Client: The target is the ribosomal silencing factor RsfS from Saccharospirillaceae.

Target sequence: MSDKAQIKNAHNEALISNLIEALENIKATDIQVIDVRDKTTLMDTLVIASGTSTRHIAAVVNSVAEEMKEKGYVADHQEGQTGSDWVLLDFVDLVLHVMLPEARALYDLESLWSGMTPPSE

Starting minibinder sequence: SEEEAEAEDVADEGEPNPEARMVRQFLRKWYRELRQNPGRRSQIRTLIRLARAWLRQLRAEAQ

Backbone model:
């Protein structure tokens, strides 16, 4: 493993660890972490978590963005408006999706990126 | 355009890589969702962008 890969792996581990802590602090559920480095160069890690309501999703997104900023990880941008059932925060090397369970099941990000099951026709 | 991207991505011809075939199936679903769910378009586009990058890489490696 090259020195560059080792430095990037350490950065990703810290980013993931801090993100999981922030998600747990605001009670996000069903946190899934997926390494996508062997599938794309656009990012390294996909993280998916659930909120219990659109209000909870808004709270999760705001709390995580602030806690991560305090730790030195400023989100590059956000997609999805306040009140949405699906919001994402882009930390460049890691993208966080916070979704209601119904939206999460519909788009099924986990099956594609983990390589488990193709969508039914 | 998104229609041109969809046609390029999901063409039915000669996809020998089973992983690429799987990615194409998800892309077909997500392009359909993009048309049917305007309130989620920005989020769906992020999925499509990631999957398109993956598909391009798989196709490049197959050459």
């Amino acid at each position: 493993m090259s020195d560059k890969a080792q430095i990037k792996n350490a950065h990703n581990e810290a980013l993931i660890s801090n993100l999981i802590e922030a998600l747990e602090n605001i009670k996000a559920t069903d946190i899934q972490v997926i390494d996508v480095r062997d599938k794309t160069t656009l990012m390294d890690t996909l993280v998916i978590a659930s909120g219990t309501s659109t209000r909870h999703i808004a709270a999760v997104v705001n709390s995580v963005a602030e806690e991560m900023k305090e730790k030195g990880y400023v989100a590059d941008h956000q997609e999805g408006q306040t009140g949405s059932d699906w919001v994402l925060l882009d930390f460049v090397d890691l993208v966080l999706h916070v979704m209601l369970p119904e939206a999460r099941a519909l788009y099924d990000l986990e099956s594609l990126w983990s390589g488990m099951t193709p969508p039914s026709e | 355009s998104e229609e041109e991207a969809e046609a390029e991505d999901v063409a039915d011809e000669g996809e020998p890589n089973p992983e690429a075939r799987m990615v194409r199936q998800f892309l077909r679903k997500w392009y359909r969702e993009l048309r049917q769910n305007p309130g989620r378009r920005s989020q769906i586009r992020t999925l499509i962008r990631l999957a398109r990058a993956w598909l391009r890489q798989l196709r490049a490696e197959a050459q």

Consultant: All structures and binding outcomes discussed here are computed predictions, not measurements.

Client: The first candidate makes the substitutions R40K and L50Y in the binder. How does it fare?

Consultant: Predicted binding is improved. In the binder's loop, Lys40 keeps the salt bridge to target Asp85 but gives up arginine's hydrogen bond and packing with target Tyr107. On helix 3, Tyr50 retains leucine's contacts with target Leu42, Met43 and Trp113 and also reaches Val95. The ring may fill this hydrophobic patch better, though neither substitution is tested alone. Both carry forward into the reference, the best design so far.

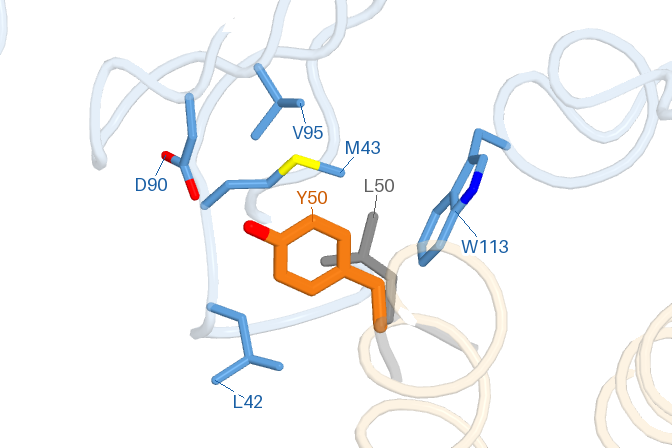
L50Y beside target Leu42, Met43, Val95 and Trp113, with the old side chain gray, the new one orange and target residues blue. In every panel, a dashed line is a polar contact in that particular model; some don't hold up in repeat predictions, and the text doesn't count them.

Client: What does F26H do on helix 2?

Consultant: It comes out behind the reference in the prediction. Phe26 lies against target Asp108, Ser111, Leu112 and Pro119. Histidine hydrogen-bonds to Ser111, but of that packing it keeps only Leu112. Although binder Met22 and Val23 gain contacts, the smaller, more polar ring probably covers this surface less well. Phe26 stays.

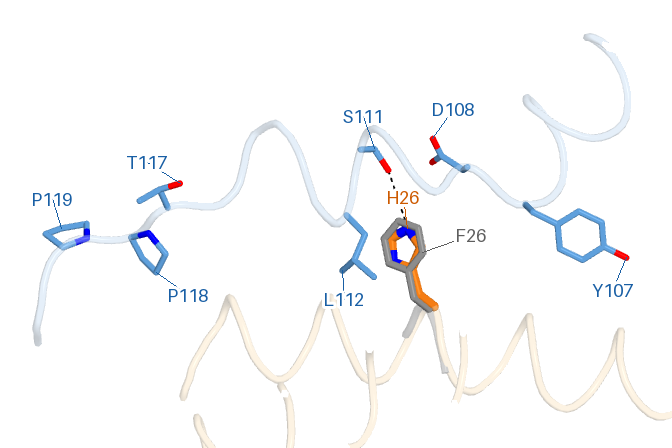
F26H near target Asp108, Ser111, Leu112 and Pro119.

Client: And A51H with W54Y, both on helix 3?

Consultant: Predicted binding is essentially unchanged. His51 rests on target Leu112, which alanine only grazes. Tyr54 still meets target Lys39 and Leu112, but lacks tryptophan's hydrogen bond to the Lys39 backbone and its contact with Trp113. Gains and losses may cancel, and neither substitution is kept.

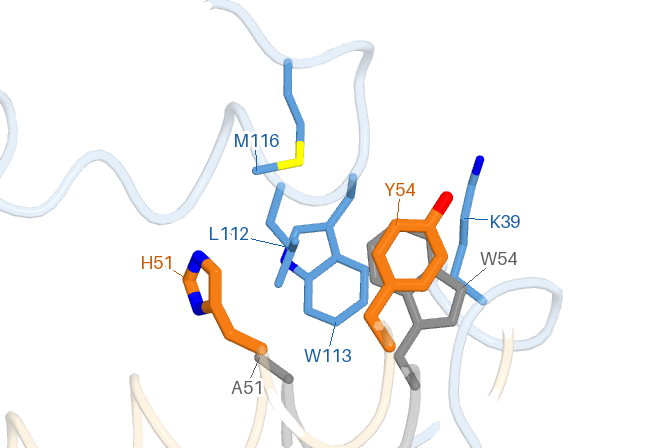
A51H and W54Y with target Lys39, Leu112, Trp113 and Met116.

Client: How about Q25M together with R49P?

Consultant: That candidate falls far behind in the prediction and is dropped. It has no reliable placement on the target, so its contacts cannot be read. In the reference, Gln25 only brushes target Pro118 and Pro119, and Arg49 only brushes Leu42. With so little contact to lose, I suspect that proline disrupts helix 3, since it cannot donate a backbone hydrogen bond, but the methionine is not ruled out.

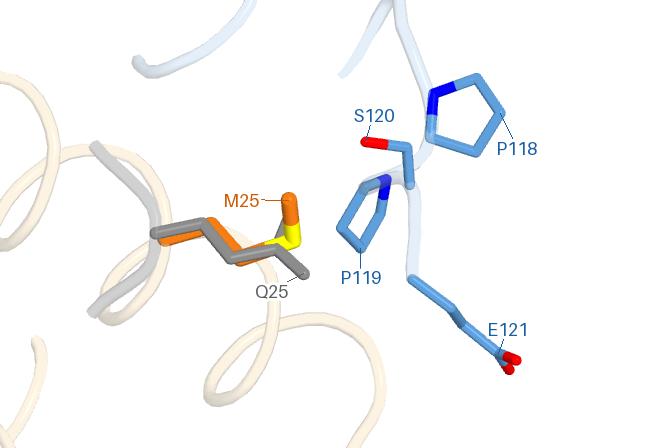
Q25M beside target Pro118, Pro119, Ser120 and Glu121.

Client: What happens with Y50H?

Consultant: This one comes out ahead in the prediction and becomes the reference. His50 keeps the contacts with target Leu42, Met43 and Trp113, loses Val95, and forms a hydrogen bond through its own backbone to target Thr40. Binder Trp54 now touches Thr40 too. The smaller ring may let helix 3 settle more snugly against this target loop.

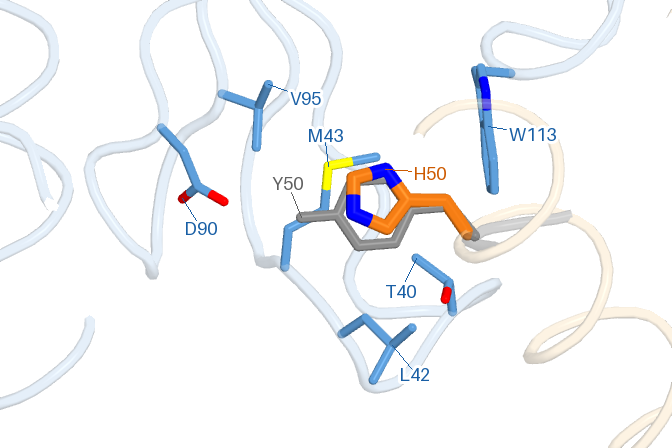
Y50H among target Thr40, Leu42, Met43, Val95 and Trp113.

Client: Suppose F26I is combined with L47F.

Consultant: Predicted binding is greatly reduced, and no dependable complex emerges. Leu47, on helix 3, normally nestles among target Trp86, Tyr107 and Leu109, where phenylalanine may be too bulky. Isoleucine at 26 may also be a poor replacement for a flat ring over target Asp108, Ser111 and Leu112. Either could be responsible, and both are discarded.

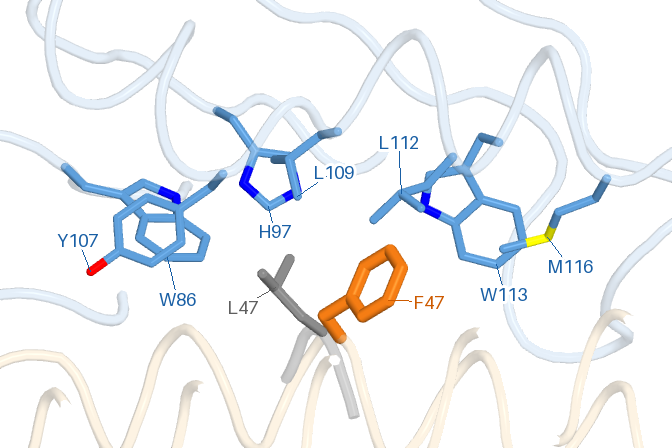
L47F with target Trp86, His97, Tyr107 and Leu109.

Client: Does R59K make a difference?

Consultant: The candidate is about level with the reference in the prediction. Neither arginine nor lysine holds a lasting target contact from this spot late in helix 3, and the positive charge is preserved. Binder Trp54 loses its hydrogen bond to the target Lys39 backbone, at no evident cost. Arg59 remains.

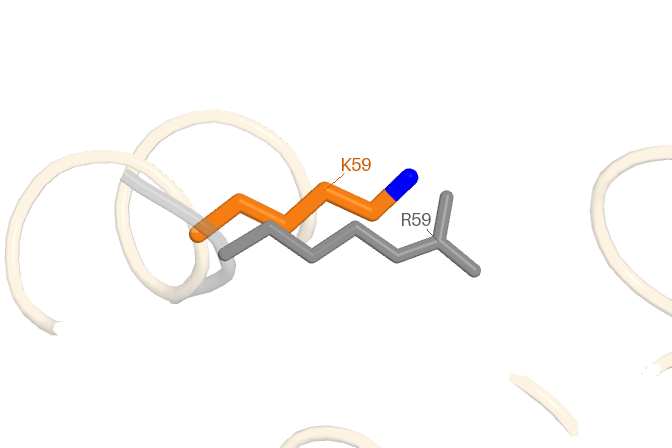
R59K on the binder, with no target residue close enough to be drawn.

Client: What about E33P on helix 2?

Consultant: It brings a large reduction in predicted binding. Glu33 both hydrogen-bonds to target Tyr107 and leans against it, whereas proline only leans. Binder Lys29 also loses its bond to the target Leu106 backbone, and Met22 and Trp54 lose some packing. Such scattered losses suggest that proline distorts the helix as well as removing a polar contact. Glu33 is retained.

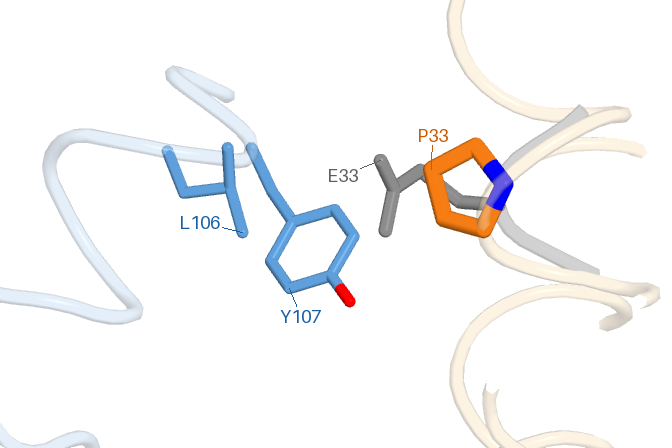
E33P next to target Leu106 and Tyr107.

Client: How does A53Y on helix 3 compare?

Consultant: It leaves predicted binding about the same. Like alanine, Tyr53 touches target Leu42, and it adds a hydrogen bond to Thr41. However, binder His50 and Trp54 lose their contacts with target Thr40, and binder Gln43 comes away from target Leu88. The new bond seems to be an even trade, so the reference keeps Ala53.

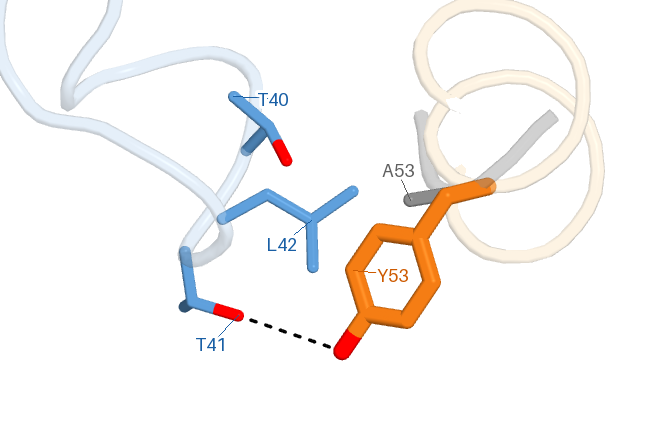
A53Y alongside target Thr40, Thr41 and Leu42.

Client: Another candidate pairs K29W with Q43Y. What is the result?

Consultant: It comes out far behind in the prediction, with no trustworthy bound arrangement. In the reference, Lys29 hydrogen-bonds to the target Leu106 backbone. Gln43, on helix 3, bonds to the target Trp86 backbone while fitting among Glu79, Trp86 and Leu88. Large aromatic rings probably cannot reproduce those bonds and may crowd the interface, though their separate effects are unknown. Neither is adopted.

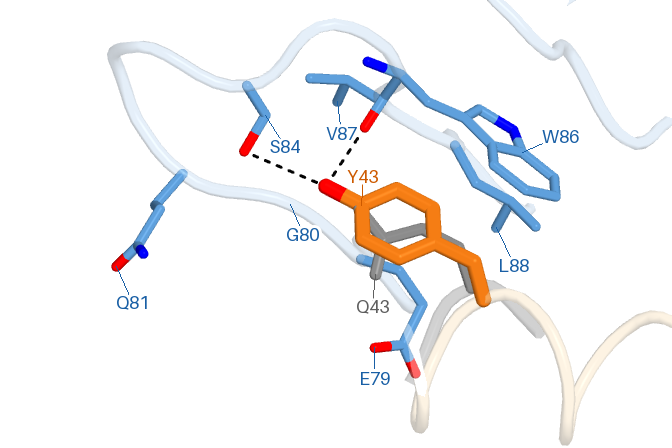
Q43Y near target Glu79, Ser84, Trp86 and Leu88.

Client: And V23M on helix 2?

Consultant: Predicted binding is sharply reduced, so Val23 stays. Valine and methionine both contact target Leu112. Elsewhere, binder Met22 picks up target Thr117, while His50 and Trp54 let go of target Thr40. The contacts do not explain so large a drop, since A53Y loses the same Thr40 contacts and stays level.

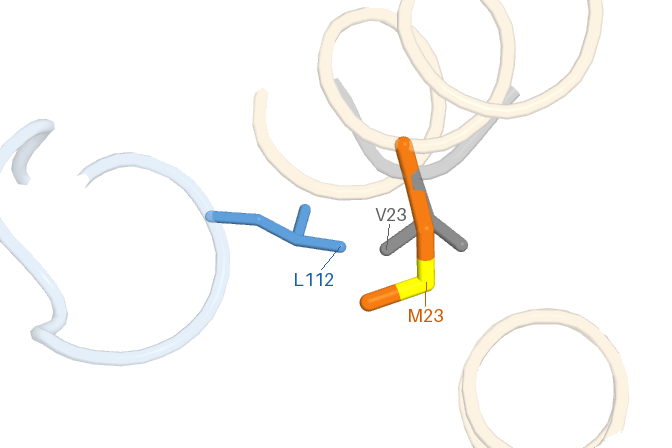
V23M beside target Leu112.

Client: What if F26K and I44K are made together?

Consultant: The pair trails the reference by a wide margin in the prediction, and the binder's position becomes uncertain. Ile44, on helix 3, ordinarily sits against target Trp86 and Tyr107, while Phe26 covers target Leu112 and its neighbours. Burying a charge at either site is likely to be costly, even with target Asp108 near position 26. Both lysines are set aside.

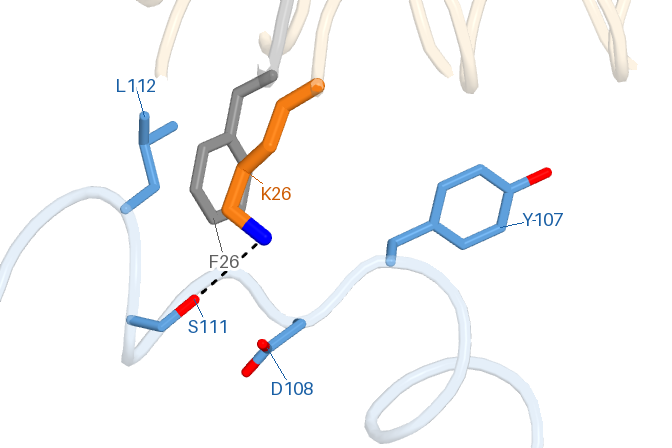
F26K with target Tyr107, Asp108, Ser111 and Leu112.

Client: How does F26H behave alongside L27F?

Consultant: Predicted binding is roughly unchanged. His26 keeps contact with target Asp108 and Leu112, loses Ser111, and gains a hydrogen bond to the Asp108 backbone. Position 27 has no persistent target contact as either leucine or phenylalanine. Phe27 might compensate indirectly for the histidine, but the reference has also changed since F26H alone, so that is uncertain. Neither carries forward.

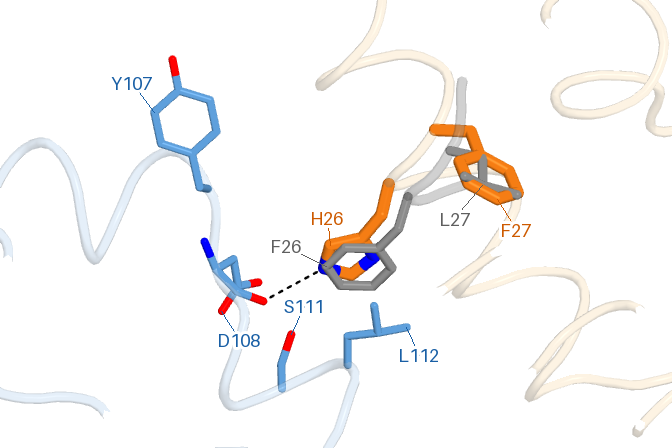
F26H and L27F near target Tyr107, Asp108, Ser111 and Leu112.

Client: And F26H with K29L?

Consultant: Here predicted binding is reduced, and the reference stands. His26 hydrogen-bonds to target Asp108 and Ser111 and still touches Leu112. Leu29, however, cannot make lysine's bond to the target Leu106 backbone and only skims Leu106 and Tyr107. Either substitution may contribute, and the added hydrogen bonds are not enough to keep the candidate level.

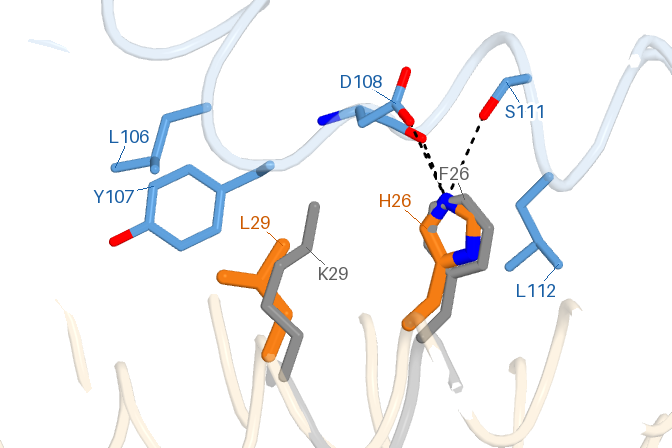
F26H and K29L with target Leu106, Tyr107, Asp108, Ser111 and Leu112.

Client: What is the outcome for I44W?

Consultant: It lands far behind in the prediction, without a credible docked arrangement. Isoleucine fits against the rings of target Trp86 and Tyr107, and tryptophan is probably too large for that space. Together with the candidate carrying Lys44, this suggests that the position needs to be compact as well as nonpolar. Ile44 is kept.

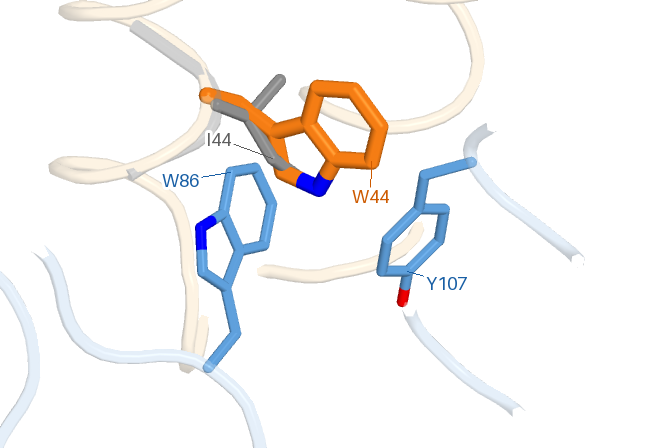
I44W against target Trp86 and Tyr107.

Client: How about K29L with L47S?

Consultant: Predicted binding is reduced, and neither is taken up. Leu29 again lacks the bond to target Leu106. Ser47 scarcely reaches target Trp86, His97 and Leu109, whereas leucine presses against Trp86, Tyr107 and Leu109. Binder Trp30 and Lys40 add contacts in that area, apparently too little to offset an underfilled hydrophobic site, the missing bond, or both.

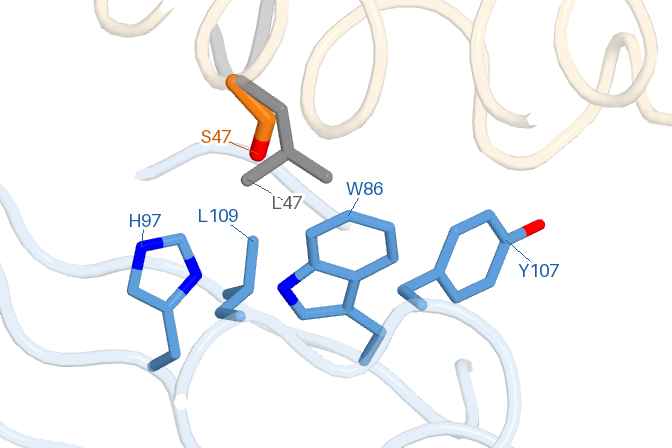
L47S among target Trp86, His97, Tyr107 and Leu109.

Client: What does W30L do on helix 2?

Consultant: The candidate comes out behind in the prediction. Trp30 spans target Tyr107 and Leu112 and hydrogen-bonds to the Tyr107 backbone. Leucine, smaller and without a side-chain donor, keeps only the packing with Tyr107. Binder Phe26 and Leu47 also lose contacts, so the tryptophan may help seat its neighbours. It remains in place.

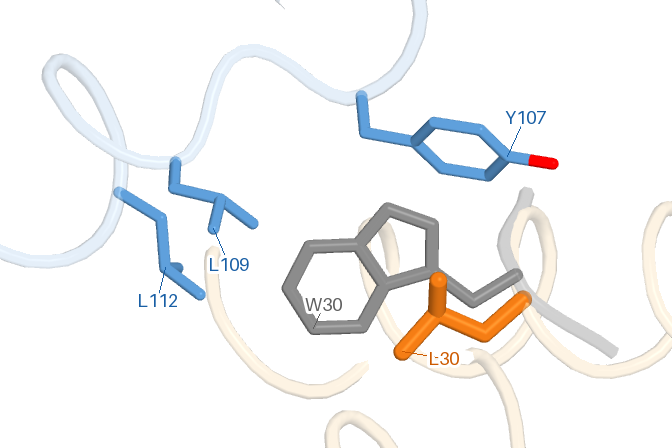
W30L beside target Tyr107, Leu109 and Leu112.

Client: And H50F?

Consultant: Predicted binding is reduced, so His50 stays. Phe50 touches target Leu42, Met43, Val95 and Trp113, as tyrosine does, but the backbone hydrogen bond to target Thr40 disappears. Binder Trp54 also loses its Thr40 contact and its bond to the Lys39 backbone. Both larger rings reach Val95 yet trail histidine, which suggests that the fit against the loop matters more than extra hydrophobic contact.

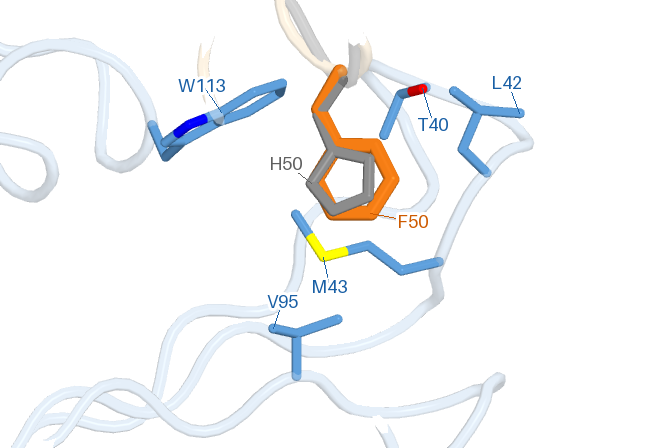
H50F with target Thr40, Leu42, Met43, Val95 and Trp113.

Client: Which design is best overall?

Consultant: It is the starting design with R40K and L50H, the latter reached by way of tyrosine. Its predicted binding is greatly improved over the start, and its interface is modelled with confidence.

Final sequence: SEEEAEAEDVADEGEPNPEARMVRQFLRKWYRELRQNPGKRSQIRTLIRHARAWLRQLRAEAQ

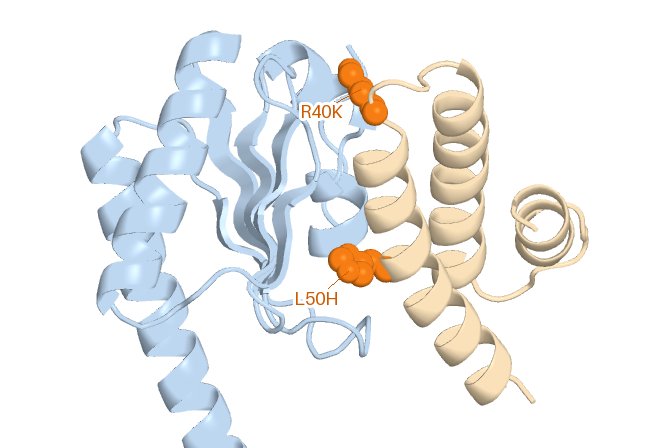
The whole final complex, with the target pale blue, the binder pale orange and the changed side chains, Lys40 and His50, as orange spheres.

Client: So what does this target want from a binder?

Consultant: The predictions favor two helices carrying closely fitted hydrophobic side chains. On helix 2, that means Val23 and the aromatic Phe26 and Trp30 around target Leu112. On helix 3, they favor the medium-sized aliphatic Ile44 and Leu47 against target Trp86 and Tyr107. At the target's Thr40 to Met43 loop they prefer the small ring of His50 to tyrosine or phenylalanine, with Trp54 alongside.

Around this core, the favored design has polar links from binder Glu33 to target Tyr107 and from Lys40 to target Asp85, while Lys29, Trp30 and Gln43 hydrogen-bond to the target backbone. The evidence for positions 29, 40, 43 and 47 comes only from paired substitutions, so it is less certain. Positions 53 and 59, and 51 and 54 together, tolerate the changes tried without benefit.

The predictions argue against proline in the contacting helices, extra length or bulk at 23 and 44, leucine in place of Trp30, and probably charge in the hydrophobic core. They also give no reason to trade established packing for an extra side-chain hydrogen bond.